The starting design is a 66-residue minibinder that lays two helices against a phage gp6-like head-tail connector protein from Alcaligenaceae.

Target sequence: MAAVLLEFLAAEEPLSVDQVKLHCKIDHDDEDLMLSSIVIPAARQLAEARTGAALRMARYREQLPSLTNYPLSLGQVVEICELNVGGKLVPAAAYTLADLGTEARIDAPGYGGLSGVVTYRAGVEDFGRIPSVVSWMLLACGWMYKHRALLAKGEAVQEMPRSFTDSLLLPVTQPRRF

Starting binder: SYAAKIAELKAKIAAKKAELQAEVSKQEPDWQEILKLLSALFKLVKELVKYMKLEAEAQGGGHHHH

Computed backbone of the complex, before any changes:
């Protein structure tokens, strides 16, 4: 829950404006800024929130109450950049990242039971490996684009169909933790 | 020029984007609130693009500094 985004490392969103325009059958450029600055980032943020995965490659920081095989808040962690315990940097050889598919853990045996601040890089470098997640984000963009004039229609908003669309996110969806 | 209006619109857009980001990051986001924020952002971005075009036309488009 407590991972804080420090900075995006990927210069671009996972979706391009051209991909969204093709999906939505948009044949003009008048809304390109709205798509690139609003719709596409919102779709990516929604996918990240539903899955617990970082999709756009970024650097994150979070405080952990334990360093004994402890889960990180985000999935798709590619490396731990640093670990700080008691205000001191821990040598890289003293901790390891365990990638369990949709979730990631840190283990620092010499620091067991201690809390620490971890900085890590998370995201997906090749979206070709998760084409269903790309499809989900395109569906979200399409839904948001179709309903962008909510006031003009005067209708109550319905969610995207969850039973079908949520299955598209399974490749990166973290198991729920209680 | 239209610079002051453009700066005002950019500030409003940034504030609304922060509200949208906070909502979409919730454990259970409210889809009606998301679309309300999107609707407001679409209006602001459309207005921003309008004034950016007017500013470019007022500056002549081809003006260069050497």
């Amino acid at each position: 829950m407590a991972a804080v985004l420090l900075e995006f490392l990927a210069a671009e969103e996972p979706l391009s404006v051209d991909q969204v325009k093709l999906h939505c059958k948009i044949d003009h450029d008048d809304e390109d800024l709205m798509l690139s600055s609003i719709v596409i980032p919102a779709a990516r943020q929604l996918a990240e929130a539903r899955t617990g995965a970082a999709l756009r490659m970024a650097r994150y920081r979070e405080q952990l109450p334990s360093l004994t095989n402890y889960p990180l808040s985000l999935g798709q962690v590619v490396e731990i950049c640093e670990l700080n315990v008691g205000g001191k940097l821990v040598p890289a050889a003293a901790y390891t990242l365990a990638d369990l598919g949709t979730e990631a853990r840190i283990d620092a045996p010499g620091y067991g039971g201690l809390s620490g601040v971890v900085t890590y890089r998370a995201g997906v470098e090749d979206f070709g490996r998760i084409p269903s997640v790309v499809s989900w984000m395109l569906l979200a963009c399409g839904w948001m684009y179709k309903h962008r004039a909510l006031l003009a229609k005067g209708e109550a908003v319905q969610e995207m169909p969850r039973s079908f669309t949520d299955s598209l996110l399974l490749p990166v969806t973290q198991p729920r933790r209680f | 020029s239209y610079a002051a209006k453009i700066a005002e619109l950019k500030a409003k857009i940034a504030a609304k984007k922060a509200e949208l980001q906070a909502e979409v990051s919730k454990q259970e986001p409210d889809w009606q609130e998301i679309l309300k924020l999107l609707s407001a952002l679409f209006k602001l971005v459309k207005e921003l693009v309008k004034y950016m075009k007017l500013e470019a036309e007022a500056q002549g488009g081809g003006h260069h500094h050497h």

Every structure and binding change here is a computational prediction, not an experimental observation.

The binder's second helix makes most of the contacts. At one end, its Trp31 sits among target Leu46, Trp143, Glu159 and Met160. Binder Leu35, Leu38, Leu41 and Phe42 follow along a largely nonpolar surface, and Val45 and Val49 reach target Leu33 at the other end. From the first helix, Lys17 hydrogen-bonds to the backbone of target Ser37, and Val24 rests on target Gln45 and Leu46. Each trial mutates the incumbent, the best design so far.

The first trial changes leucine 38 to arginine, and the predicted change in binding is a large decrease. The leucine lies against target Met144 in the middle of the interface, whereas the arginine variant cannot be placed on the target with confidence. A long, charged side chain presumably finds neither room nor enough water in this greasy spot. The starting design remains the incumbent.

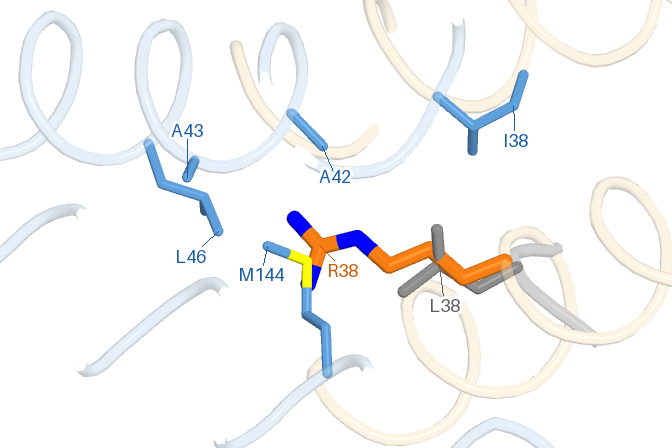
Leucine 38 to arginine, overlaid on the earlier pose near target Ile38, Ala42, Leu46 and Met144, with the old side chain gray, the new one orange and target residues blue. In every panel, a dashed line is a polar contact in that particular model; the description keeps to bonds found in a majority of the models.

Lysine 46 to arginine is probably a neutral change, going by the prediction. Neither side chain holds a steady contact with the target from this second-helix position, and the positive charge is preserved. The lysine stays.

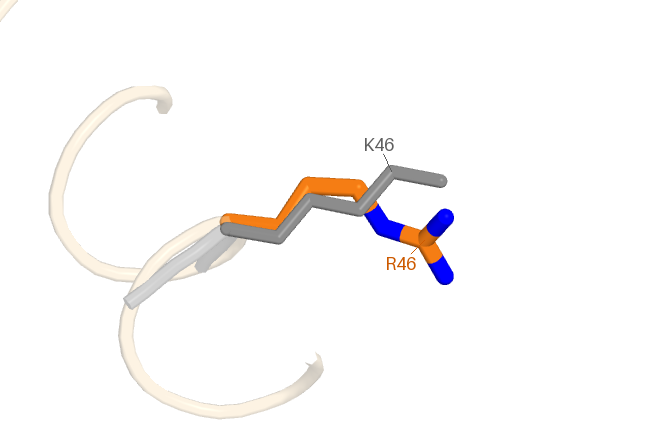
Lysine 46 to arginine, with no target residue near enough to draw.

The computed verdict on glutamine 32 to glutamate is improved binding. The glutamine, early in the second helix, leans on target Val157, while the glutamate has no consistent partner, so the contacts do not explain the gain. A negative charge near a helix's amino terminus can stabilize it, but that is only a guess here. Glu32 is carried forward.

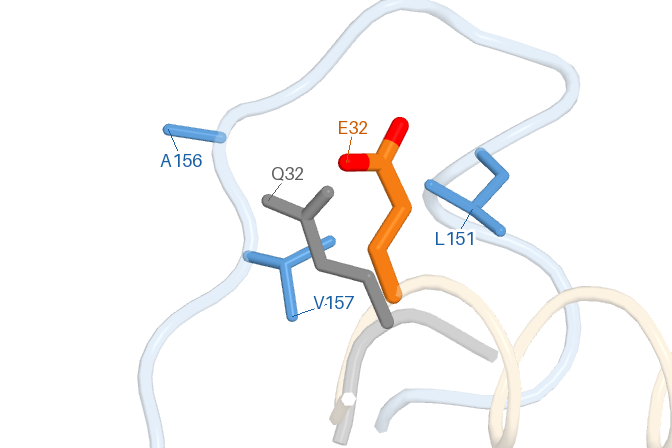
Glutamine 32 to glutamate, beside target Leu151, Ala156 and Val157.

The thing to know about glutamine 21 to leucine is that it weakens the predicted interaction. Both residues reach from the first helix to target Gln45, so no partner is obviously lost. An amide may simply suit that polar neighbor better than a hydrocarbon does. The incumbent keeps its glutamine.

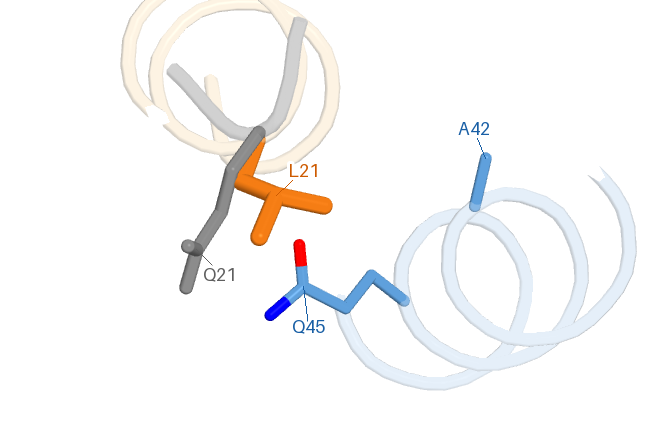
Glutamine 21 to leucine, with target Ala42 and Gln45.

For glutamine 27 to phenylalanine, the calculation shows essentially no change in binding. The glutamine, in the loop between the helices, only grazes target Arg162 and Arg176. The phenylalanine rests against Arg176 and its backbone hydrogen-bonds to target Arg50, while binder Lys36 picks up target Leu151. Additional contacts need not add up to a better design, and this mutation is dropped.

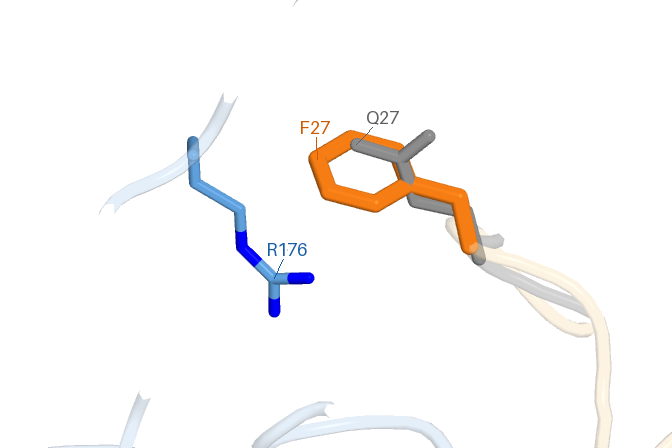
Glutamine 27 to phenylalanine, next to target Arg176.

Returning glutamate 32 to glutamine while changing leucine 48 to glutamine gives what is expected to be a worse binder. Neither old residue has a steady contact, and the glutamines merely brush target Val157 and Leu33, respectively. Binder Phe42 and Val45 also gain contact with target Ile38. Undoing the earlier gain at position 32 plausibly contributes to the loss, but the share of position 48 is unknown. Neither mutation is kept.

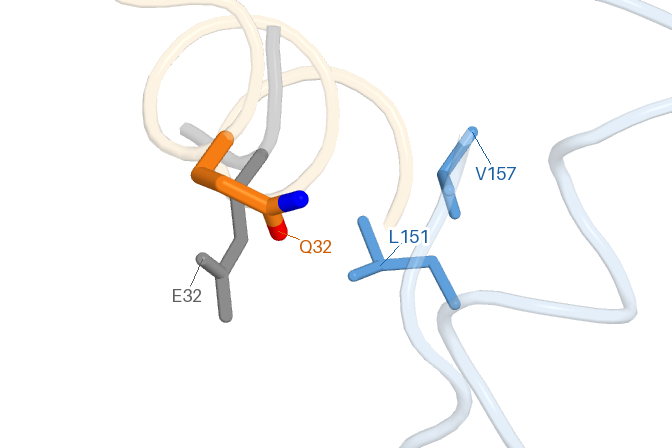
Glutamate 32 to glutamine, with target Leu151 and Val157.

The verdict on phenylalanine 42 to glutamine together with valine 49 to tyrosine is reduced binding in the model. Gln42 keeps the ring's contacts with target Met34 and Arg148 and adds hydrogen bonds to target Glu31 and Arg148, while binder Leu38 also reaches Met34 and Arg148. Tyr49, however, loses the valine's hold on target Leu33. The new hydrogen bonds may not repay the loss of nonpolar surface, though either mutation could be responsible. The incumbent stands.

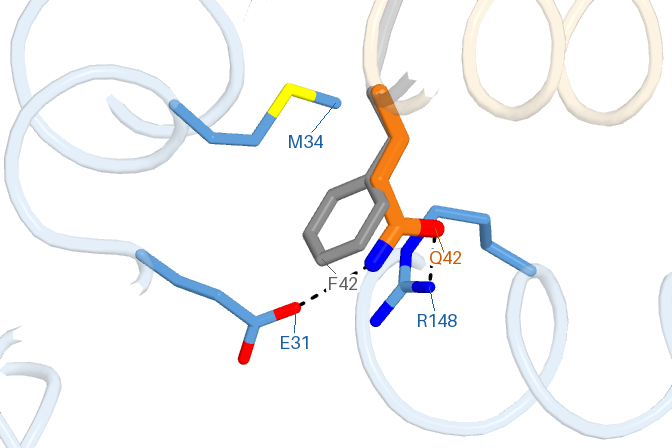
Phenylalanine 42 to glutamine, among target Glu31, Met34 and Arg148.

Leucine 35 to phenylalanine strengthens the modelled interaction with the target. The leucine sits among target Trp143, His147, Leu151 and Val157, and the ring keeps all of these while extending to Met144. A larger, flat hydrophobe seems to fill this partly aromatic hollow more completely. Phe35 joins Glu32 in the incumbent.

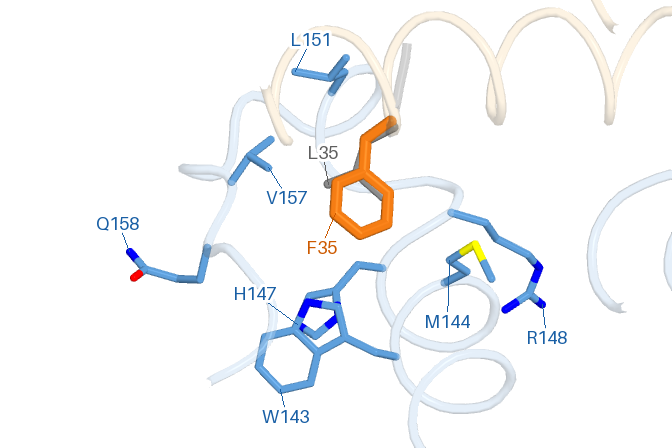
Leucine 35 to phenylalanine, surrounded by target Trp143, Met144, His147, Leu151 and Val157.

With lysine 17 to arginine and phenylalanine 35 to tyrosine, predicted binding falls sharply. Arg17 keeps the hydrogen bond to the backbone of target Ser37, adds one to Gln45 and touches Pro41. Tyr35 retains target Trp143 but trades the rest of the hollow for Glu159. The whole binder shifts: its Gln21 moves from target Gln45 to Leu5 and Arg44, its Val24 leaves target Leu46, and its Glu28 loses a salt bridge with target Arg162. The hydroxyl may be hard to bury, or the arginine may draw the first helix into a new position. Both are discarded.

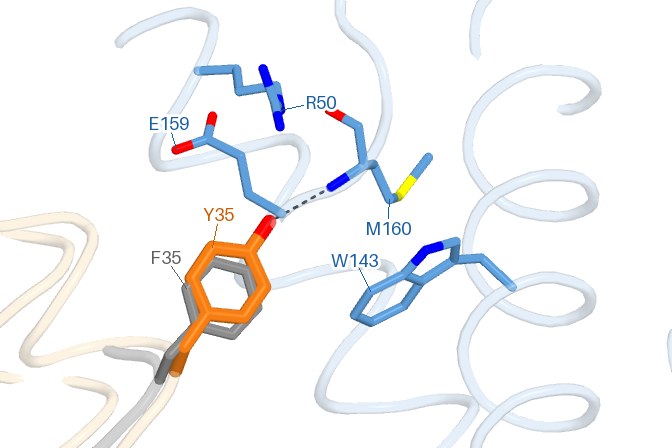
Phenylalanine 35 to tyrosine, with the old binder overlaid on the new pose, near target Arg50, Trp143, Glu159 and Met160.

Glutamate 32 to arginine combined with phenylalanine 42 to leucine is predicted to make a much worse binder. In the incumbent, Glu32 skims target Leu151 and Val157, and Phe42 presses on target Met34 and Arg148. The variant has no reliable docked arrangement to compare with this. Reversing the charge and shrinking the hydrophobe could each hurt, and neither change is retained.

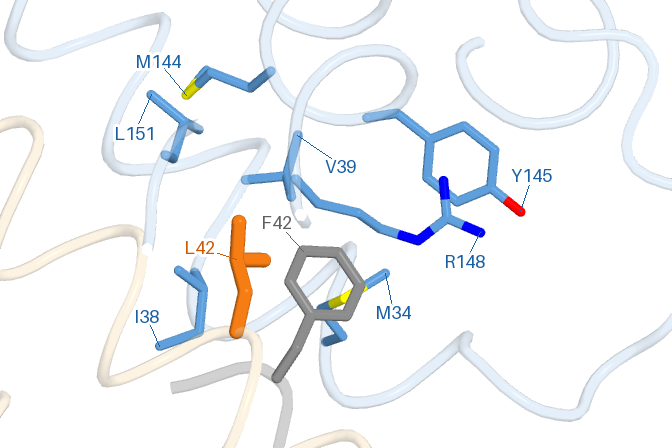
Phenylalanine 42 to leucine, with target Met34, Val39, Tyr145 and Arg148.

Lysine 46 to arginine comes up again, now on the incumbent carrying Phe35, and the computed verdict is roughly unchanged binding. This time the arginine forms a salt bridge with target Glu31, where the lysine has no lasting partner. An ion pair at the rim competes with water, which may be why it earns so little. The lysine stays.

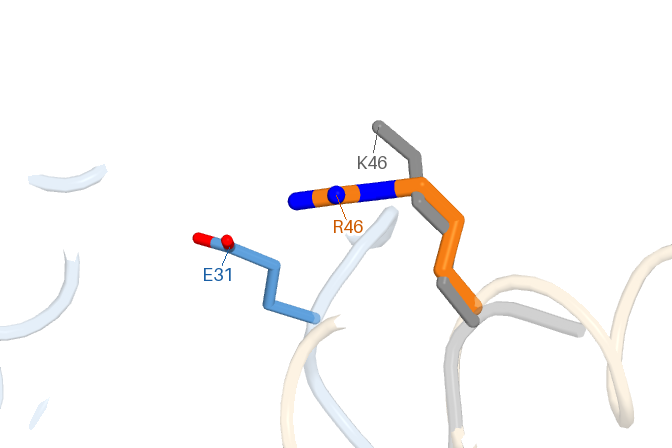
Lysine 46 to arginine, beside target Glu31.

The thing to know about leucine 41 to arginine is that it greatly weakens the predicted interaction. The leucine covers target Met34 and Ile38, and with arginine the model finds no convincing way to seat the binder. As at binder position 38, the likely cause is a charge forced onto a nonpolar patch. The mutation is rejected.

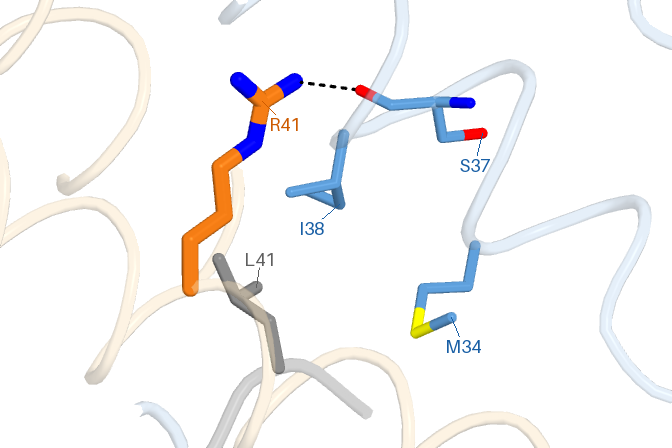
Leucine 41 to arginine, facing target Met34, Ser37 and Ile38.

Leucine 48 to tyrosine probably makes a better binder, according to the calculation. The leucine, toward the far end of the second helix, hardly reaches target Leu33, whereas the tyrosine lies against it. Binder Val24 also gains target Ala42. The longer aromatic side chain appears to extend the nonpolar interface at an edge where its hydroxyl could stay in water. Tyr48 is carried forward.

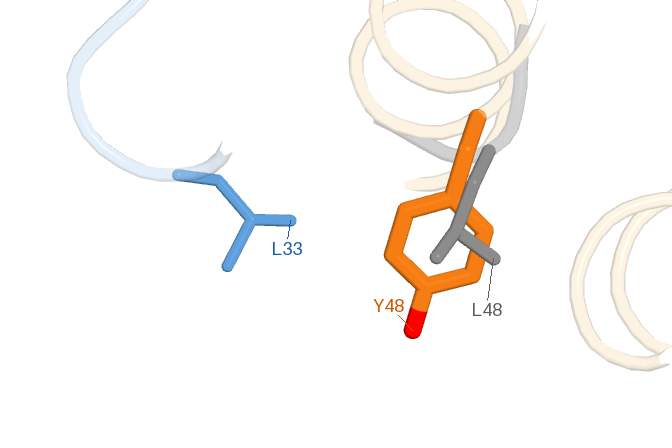
Leucine 48 to tyrosine, next to target Leu33.

The predicted change for serine 25 to glycine is negligible. This first-helix serine lightly touches target Gln45 and Ala49, and glycine keeps only a faint contact with Ala49. The side chain seems to contribute little, and the incumbent is unchanged.

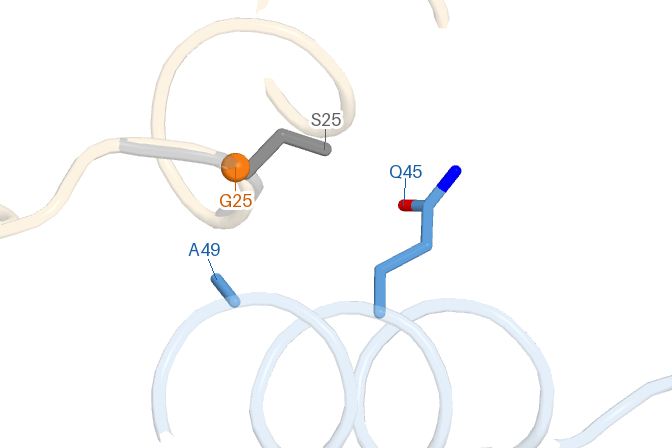
Serine 25 to glycine, near target Gln45 and Ala49.

The modelled verdict on phenylalanine 35 to isoleucine plus leucine 41 to asparagine is greatly reduced binding. Ile35 still meets target Met144, His147, Leu151 and Val157, and even adds Arg148. Asn41 keeps target Ile38 but loses Met34. Elsewhere, binder Leu38 gains target Ile38 and Val39, and binder Val24 loses target Ala42. A cost for polarity at position 41 would agree with the arginine result there, but isoleucine may also fill the hollow less well than a ring. The pair is dropped.

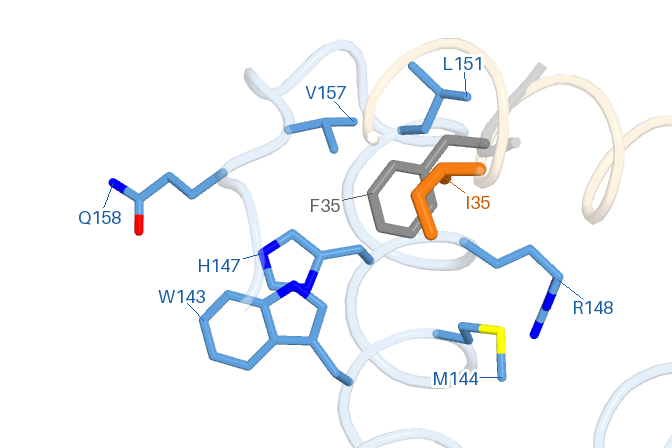
Phenylalanine 35 to isoleucine, among target Met144, His147, Arg148, Leu151 and Val157.

Serine 39 to aspartate together with phenylalanine 42 to tryptophan is predicted to strengthen the interaction. The serine just grazes target Arg148, and the aspartate has no regular contact. Trp42 keeps the phenylalanine's contacts with target Met34, Tyr145 and Arg148, adds Val39 and Glu31, and hydrogen-bonds to that glutamate. Unlike the glutamine tried here earlier, an indole offers a hydrogen-bond donor along with a broad aromatic face. That is an appealing explanation, but neither mutation is tested alone. Both are kept.

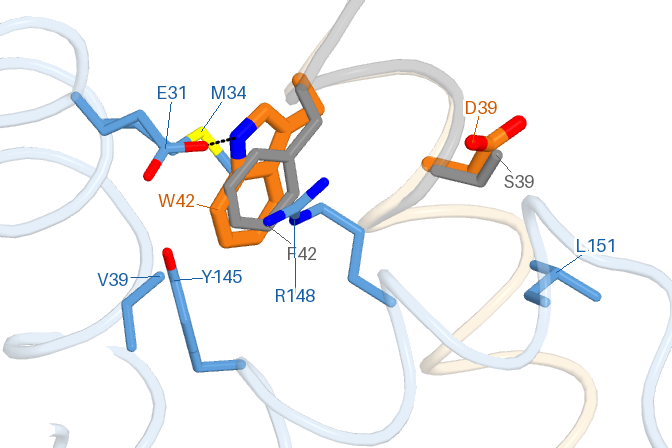
Phenylalanine 42 to tryptophan and serine 39 to aspartate, with target Glu31, Met34, Val39, Tyr145 and Arg148.

For phenylalanine 35 to methionine with leucine 38 to phenylalanine, the computed change in binding is a large decrease. Met35 gives up target Trp143 and picks up Arg148. Phe38 spreads from the leucine's partner, target Met144, onto Ile38, Val39 and Ala42, while binder Leu41 loses target Met34. The bulkier ring at 38 may wedge the helix away, and removing the ring at 35 may cost something too. Neither is adopted.

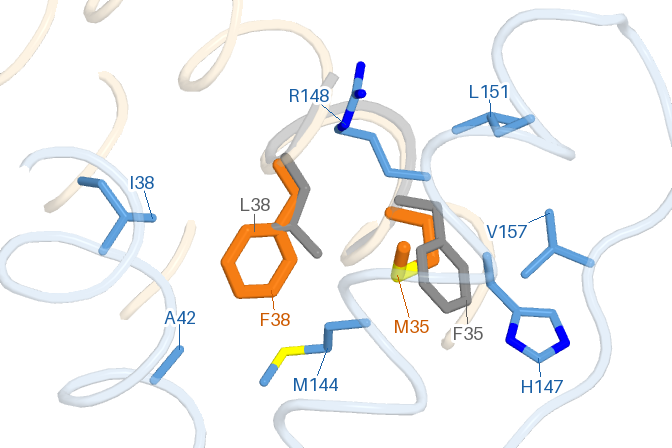
Phenylalanine 35 to methionine and leucine 38 to phenylalanine, with target Ile38, Ala42, Met144, His147, Arg148 and Val157.

The best design overall carries glutamine 32 to glutamate, leucine 35 to phenylalanine, serine 39 to aspartate, phenylalanine 42 to tryptophan and leucine 48 to tyrosine. It is predicted to bind far better than the starting design, and its interface is modelled with confidence.

Final binder: SYAAKIAELKAKIAAKKAELQAEVSKQEPDWEEIFKLLDALWKLVKEYVKYMKLEAEAQGGGHHHH

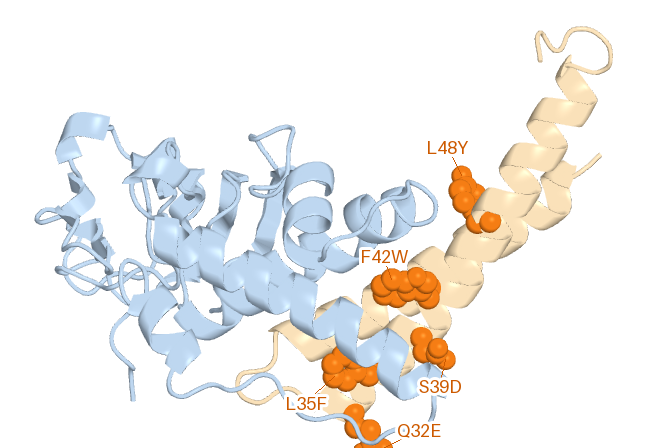
The final complex, with the target pale blue, the binder pale orange and the side chains that differ from the start as orange spheres.

What the predictions favor against this target is a continuous nonpolar stripe along the binder's second helix. At one end, Trp31, which is never varied, and Phe35 gather around target Trp143 and Met144. In the middle, leucines at 38 and 41 cover target Met144, Met34 and Ile38. Position 42 does best with tryptophan, tested alongside Asp39, which combines packing with a hydrogen bond to target Glu31. At the far end, Val45, Tyr48 and Val49 close around target Leu33. Outside the stripe, the favored design keeps Lys17 on the backbone of target Ser37, Gln21 and Val24 against target Gln45, and Glu28 paired with target Arg162. It also has glutamate at 32, for reasons the contacts leave open.

The predictions argue most clearly against arginine at binder positions 38 and 41, and also against leucine at 21. Paired mutations suggest, less securely, avoiding smaller residues at 42, asparagine at 41, extra bulk at 38, and tyrosine, isoleucine or methionine in place of Phe35. New peripheral contacts from positions 27 and 46 bring no clear predicted benefit, so the fit of the nonpolar stripe appears to matter more.